# Fitting a minibinder to a polyketide cyclase

This site on a Pseudonocardiaceae polyketide cyclase poses a mixed chemical problem: a binder must cover loops rich in proline and tryptophan while also meeting a helical surface where leucines sit among arginines. The starting design is a helical minibinder of 73 residues. All structures and binding effects here, however believable, are computed rather than measured.

Target sequence: MAEVEAIVHVPADRVWAVLSDGWLYSGWVVGATHIREVDSGWPGVGSKIHHSVGSWPLTIEDTTEVTEVEPGRVLQLLARAWPAGDAVVRVELTALGPDRTRVVMKEQARSGPGKLVPQPLRDLLLVRRNRESLARLTALATGREG

Starting binder: SEYEEMLKYQKENIFEFLNFAEMVIALAIIEGKEEEVKELMEKLLKVLEDGSDENFEELHRAAYDFYKRWKNR

In silico complex, binder last:
């Protein structure tokens, strides 16, 4: 399981506001590019976003589904990452103070041919990708004006 | 050309490019192309260790060539 973390200088509510708005998903997740639809119950368990998966020019239409939620604290997703397979992505928030939040992002490949990539290489790629996703999430949570 | 448009986009979007390369490797695995999987993985590792333009372009060319063959299969 690859894990990255950051300290974001906003209240945990601000980070959660980004996570709970499914229309912002492609703004922070590398490999998610076009949101067509967000289930009205997002981020409730079983709710989905319908989006383009992959990186141009290799994209398909698929969904990402919430598998666990603790409002304001935990969002866990089953992310489709065709053709490599799917992965469990978990984002955990810990309020460290009124304007300081620890954000931890964990990802583990669940199924598919991507599991055949040697683990050291797979972990390097996941860490780099998820560090970037976390930086994008941070930018969205802090107001992203620029 | 498509190749040159992709190269320009990918140089400006390194994380999307790395994701694209991973996707191509996964396609090569699905197709049972063992030598191409090895080649692609080695080039990807080179980019991760040394992101020089030369290493980037080597990976891009190999990934693009596989993608085109796959797309036209």
């Amino acid at each position: 399981m690859a894990e990255v973390e950051a300290i974001v200088h906003v209240p945990a509510d601000r980070v959660w506001a980004v996570l709970s708005d499914g229309w912002l998903y492609s703004g922070w997740v590398v490999g998610a590019t076009h949101i067509r639809e967000v289930d009205s119950g997002w981020p409730g368990v079983g709710s989905k976003i319908h989006h383009s998966v992959g990186s141009w020019p290799l994209t398909i239409e698929d969904t990402t589904e919430v598998t666990e939620v603790e409002p304001g604290r935990v969002l866990q997703l089953l992310a489709r990452a065709w053709p490599a397979g799917d992965a469990v992505v978990r984002v955990e928030l810990t309020a460290l103070g009124p304007d300081r939040t620890r954000v931890v992002m964990k990802e583990q490949a669940r199924s598919g041919p991507g599991k055949l990539v040697p683990q050291p290489l797979r972990d390097l790629l996941l860490v780099r990708r998820n560090r970037e996703s976390l930086a994008r999430l941070t930018a969205l949570a802090t107001g992203r004006e620029g | 050309s498509e190749y040159e448009e992709m190269l320009k986009y990918q140089k400006e979007n390194i994380f999307e490019f790395l994701n694209f390369a991973e996707m191509v490797i996964a396609l090569a695995i699905i197709e049972g192309k063992e030598e191409e999987v090895k080649e692609l993985m080695e080039k990807l590792l080179k980019v991760l260790e040394d992101g020089s333009d030369e290493n980037f372009e080597e990976l891009h060319r190999a990934a693009y060539d596989f993608y085109k063959r796959w797309k036209n299969r």

Each mutant is made from, and compared with, the best design so far, called the incumbent. Changes always refer to the binder.

## The target's loops and the middle of binder helix 2

Is the M23T mutant worse at binding than the starting design?

Prediction: Yes, it is worse. Binder M23, on helix 2, lies against target G54, S55, L58, W82 and P83. Threonine reaches only L58 and P83, probably leaving the space between these loops underfilled.

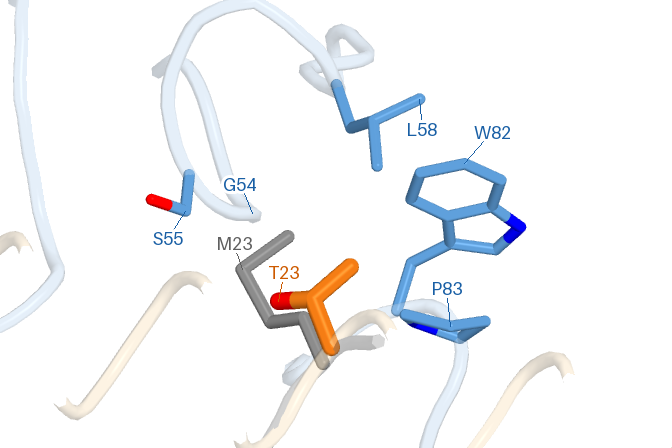
M23T beside target G54, S55, L58, W82 and P83, with the old side chain gray, the new one orange and target residues blue. Each close-up shows one of several predicted models, with close polar atoms joined by dashes; the discussion ignores those that don't recur across predictions.

Before M6F goes on the order sheet, does it hurt binding?

Prediction: Yes, binding suffers. Either side chain on helix 1 touches target W56 and P57, but binder F15 loses target V30. The rigid ring may fit less easily than flexible methionine.

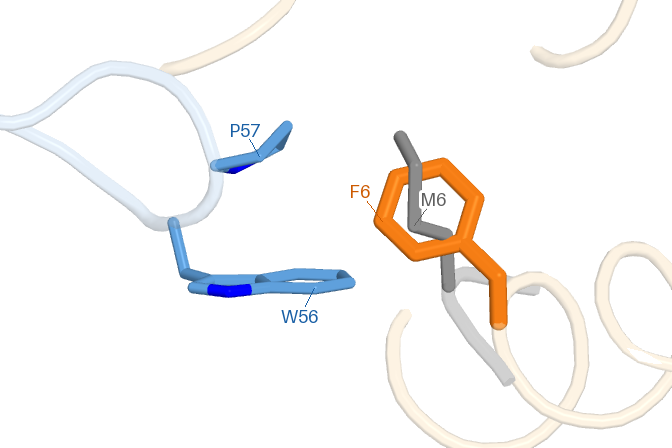
M6F with target W56 and P57.

Would E22D make the design bind any differently?

Prediction: Yes, far more strongly, and this mutant becomes the incumbent. The helix 2 acid stays against target L125 but switches its salt bridge from target R129 to R122. The shorter side chain may hold its charge in a better position, with less flexibility to lose.

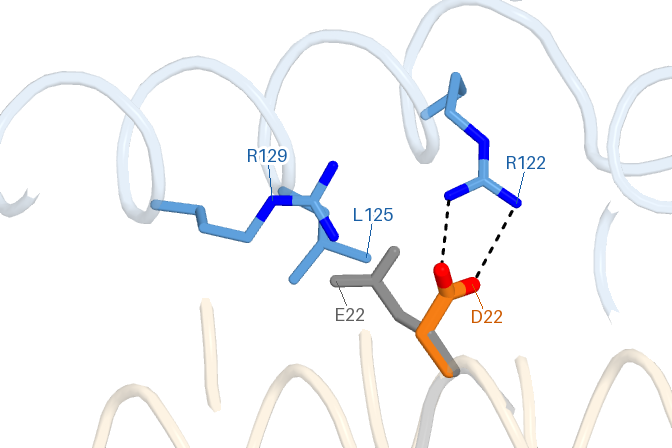
E22D with target R122, L125 and R129.

Does M6R leave binding unchanged?

Prediction: No, binding goes down. Arginine keeps target W56 but loses P57, and binder Y9 parts from W56. New contacts elsewhere apparently cannot replace methionine's nonpolar fit against this loop.

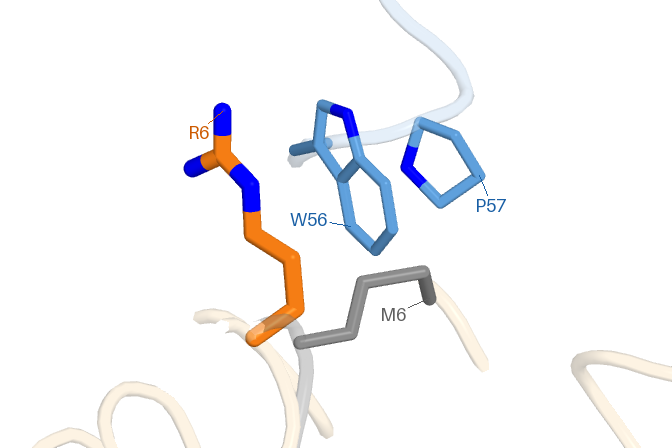
M6R beside target W56 and P57.

## The target's arginines and its W56 loop

Is complex formation favored or disfavored by F15K?

Prediction: Strongly disfavored. Binder F15, early in helix 2, rests against target V30, R128 and E132. With lysine, the complex cannot be modelled reliably, so repulsion from the nearby target arginines is only a possible explanation.

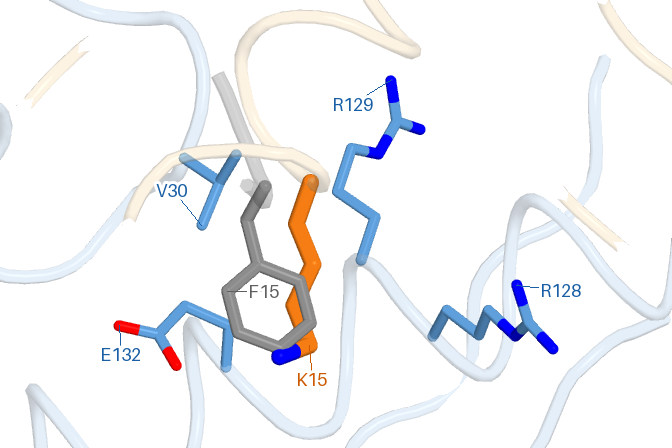
F15K with target V30, R128, R129 and E132.

Is the L18F mutant a worse binder than the incumbent?

Prediction: Yes, far worse. Leucine on helix 2 only grazes target L125, and phenylalanine finds no lasting partner on the target. Binder L44 and L48 actually gain contacts, so the contacts do not explain the drop.

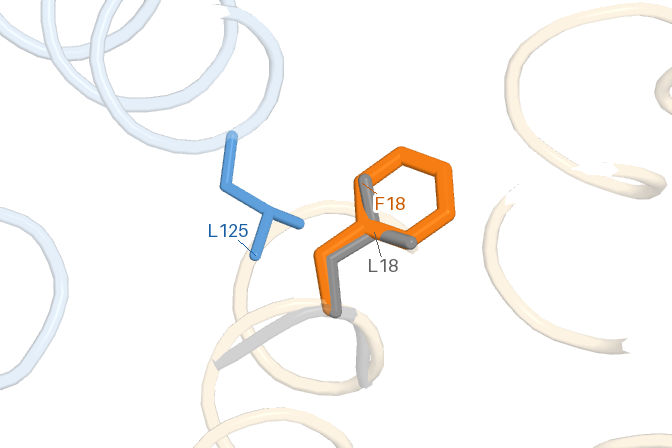
L18F near target L125.

Before ordering L48D, should one expect it to hurt binding?

Prediction: Yes, binding suffers badly. Binder L48, on helix 3, covers target L124 and L125. Aspartate forms a salt bridge with target R128 but gives up L125, and binder D22 loses its bridge to target R122. The new ion pair seems poor compensation for putting charge on a greasy patch.

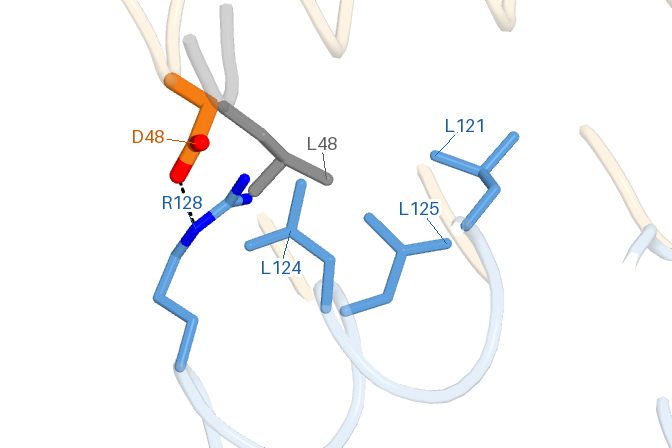
L48D with target L121, L124, L125 and R128.

Would Y9V alter how the design binds?

Prediction: Yes, it binds more weakly. The tyrosine on helix 1 leans against target W56, whereas valine, presumably too short, keeps no steady hold on the target.

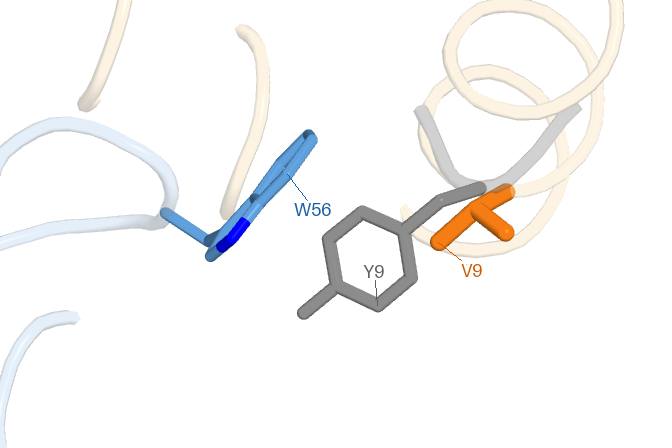
Y9V beside target W56.

## The helical surface around target L121 and L125

Does D22P+I25A+L45S leave binding unchanged?

Prediction: No, binding falls sharply. On helix 2, proline loses the bridge to target R122 and the contact with L125, while alanine loses a faint touch on target V117. On helix 3, serine only brushes target L121, which leucine covered. Proline may also distort its helix, but no single change can be blamed.

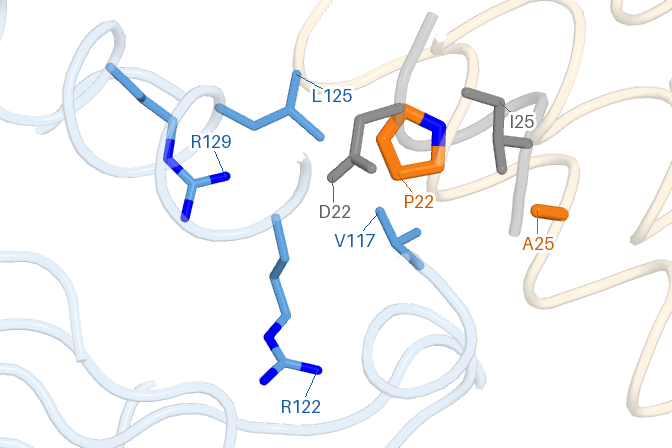
D22P+I25A with target V117, R122, L125 and R129.

Does F15P+N19H+L44F favor or disfavor the complex?

Prediction: It disfavors it. Proline keeps target E132 but loses V30 and R128. Histidine retains asparagine's hydrogen bond to target S55, drops the one to R129 and reaches V30 and G54. Binder position 44 shifts from target L121 to L125. The separate effects remain unresolved.

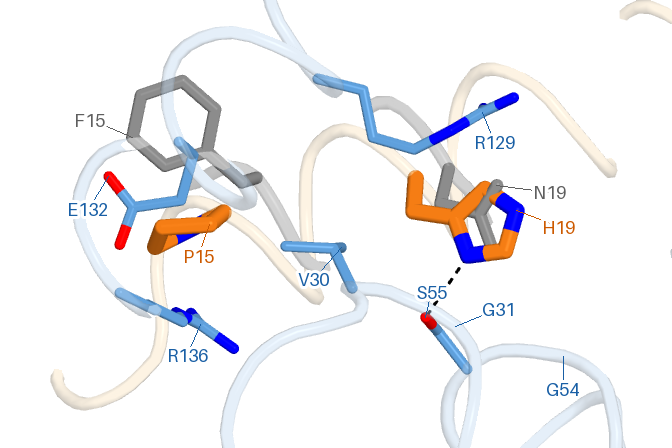
F15P+N19H with target V30, G54, S55, R129 and E132.

Does the L44A mutant bind worse than the incumbent?

Prediction: Yes, far worse. Leucine on helix 3 sits against target L121, which alanine hardly reaches, and binder M23 loses target S55 and W82. This suggests that leucine's bulk helps seat the wider interface.

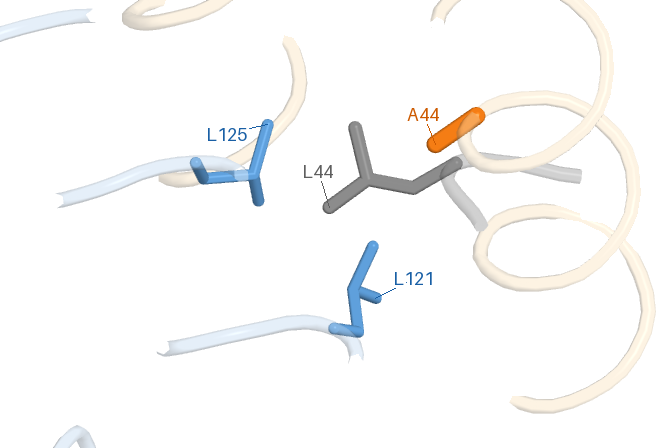
L44A with target L121 and L125.

Before L44Y is ordered, does it harm binding?

Prediction: Yes, severely. Where leucine meets target L121, tyrosine yields no trustworthy model of the complex. Its larger, polar-tipped ring may not fit; together with L44A, this hints at a need for a medium-sized nonpolar side chain.

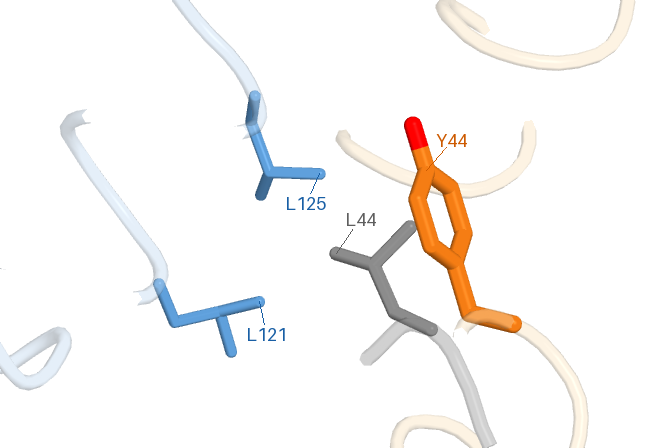
L44Y with target L121 and L125.

## Binder helix 2 along the target's loops

Would A26M bind any differently from the incumbent?

Prediction: Yes, more weakly. Alanine nestles against target P83 and A84; methionine keeps both and adds P113, G114 and V117. The extra contacts do not explain the loss, though the space may be too tight for a long side chain.

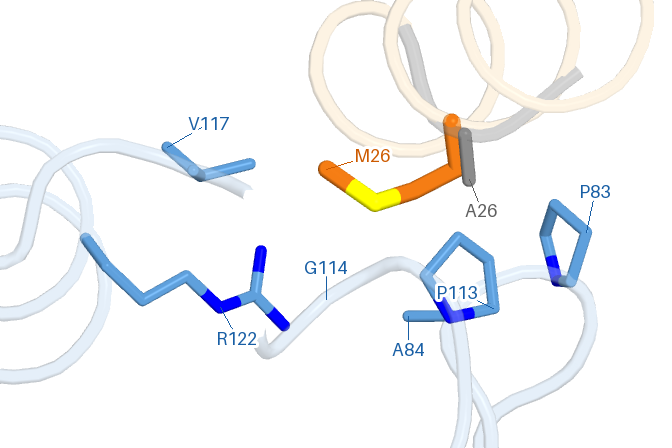
A26M with target P83, A84, P113, G114 and V117.

Is binding unchanged by E16S+A26L+I30M?

Prediction: No, it drops steeply. Serine bonds to target S55 through its backbone, where glutamate used its side chain. Leucine adds target V117, and methionine keeps target P113, although binder I29 loses it. Crowding at binder position 26 would agree with A26M, but this mutant cannot isolate it.

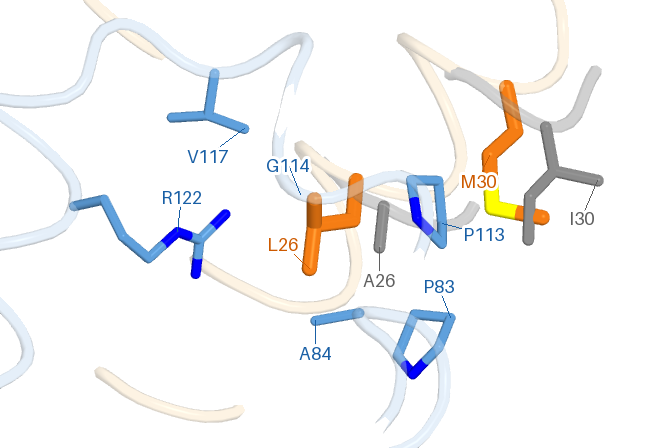
A26L+I30M with target P83, A84, P113 and V117.

Is complex formation favored or disfavored by M23Q?

Prediction: Favored, so M23Q joins E22D in the incumbent. Glutamine keeps methionine's contacts with target G54, L58 and P83 and adds hydrogen bonds to the backbone of target S55, L58 and W82. Unlike threonine, it seems long enough to fill the space and satisfy the polar backbone lining it.

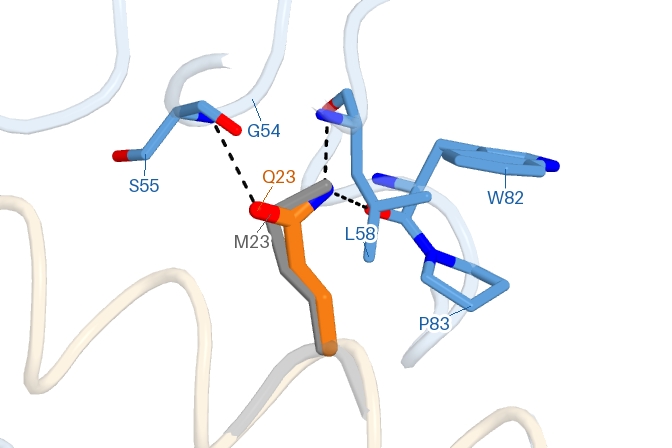
M23Q with target G54, S55, L58, W82 and P83.

Is the I25L mutant worse at binding than the incumbent?

Prediction: No, it is about equivalent, and the change is not kept. Leucine meets target V117 more fully, but binder M41 loses that same residue and binder I29 loses target P113. Gain and losses may cancel.

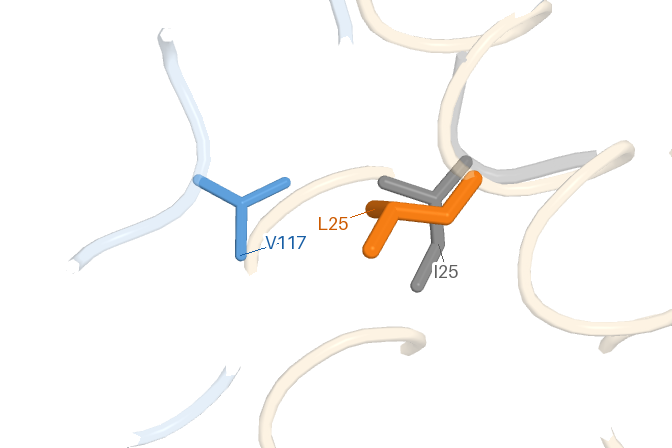
I25L beside target V117.

Before F15D+N19I+F20Y goes on the order sheet, does it hurt binding?

Prediction: No, it helps, and all three changes enter the incumbent. Aspartate gives up target V30 and forms a salt bridge with R128, despite the like charge of target E132 nearby. Isoleucine trades hydrogen bonds to target S55 and R129 for close packing against V30, G31, G54, S55 and R129. Tyrosine, like phenylalanine, lies on target P57 and L58. Charge pairing and nonpolar cover may complement each other, but no change earns the credit alone.

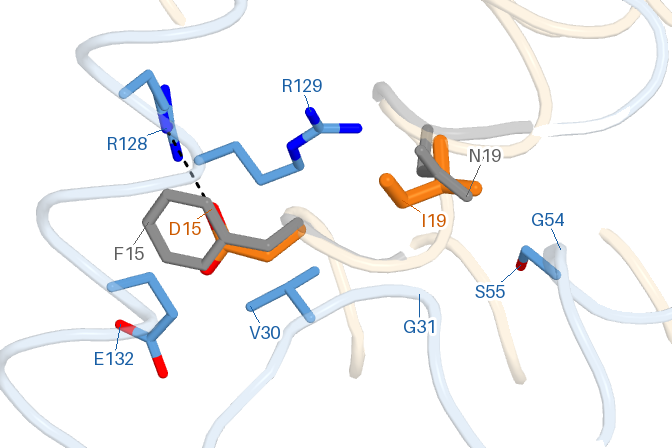
F15D+N19I with target V30, G31, G54, S55, R128, R129 and E132.

Would Q23L+L44F+W70T make any difference to binding?

Prediction: Yes, it becomes far weaker. Leucine cannot make glutamine's hydrogen bonds and touches only target L58. Phenylalanine keeps target L125 but loses L121, and threonine on helix 4 gives up tryptophan's hold on target L58 and W82. Any of these losses could contribute.

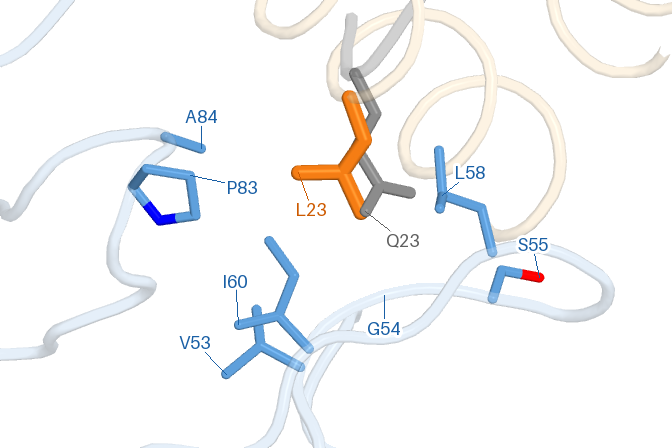
Q23L with target G54, S55, L58 and P83.

## The whole interface

The best design overall is F15D+N19I+F20Y+E22D+M23Q. It is predicted to bind far better than the starting design, with a confidently modelled interface.

Final binder: SEYEEMLKYQKENIDEFLIYADQVIALAIIEGKEEEVKELMEKLLKVLEDGSDENFEELHRAAYDFYKRWKNR

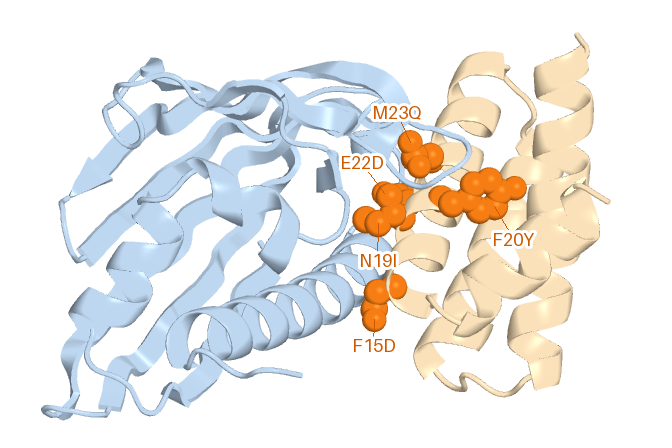
The final complex, with the target pale blue, the binder pale orange and side chains that differ from the start as orange spheres.

The predictions favor an interface centered on binder helix 2, with a short acid at position 22 to pair with target R122 and a glutamine at 23 to hydrogen-bond to the loop backbones. Binder position 26 does best kept small. An acid at 15, a branched nonpolar residue at 19 and tyrosine at 20 are favored as a set.

Around that center, the predictions favor leucines at binder positions 44 and 48 against the target's helical leucines, and binder M6 and Y9 against the target's W56 loop. They argue against lysine at binder position 15, phenylalanine at 18, a short side chain at 23, alanine or tyrosine at 44 and an acid at 48. Prolines in helix 2 are also suspect, though they appear only alongside other changes.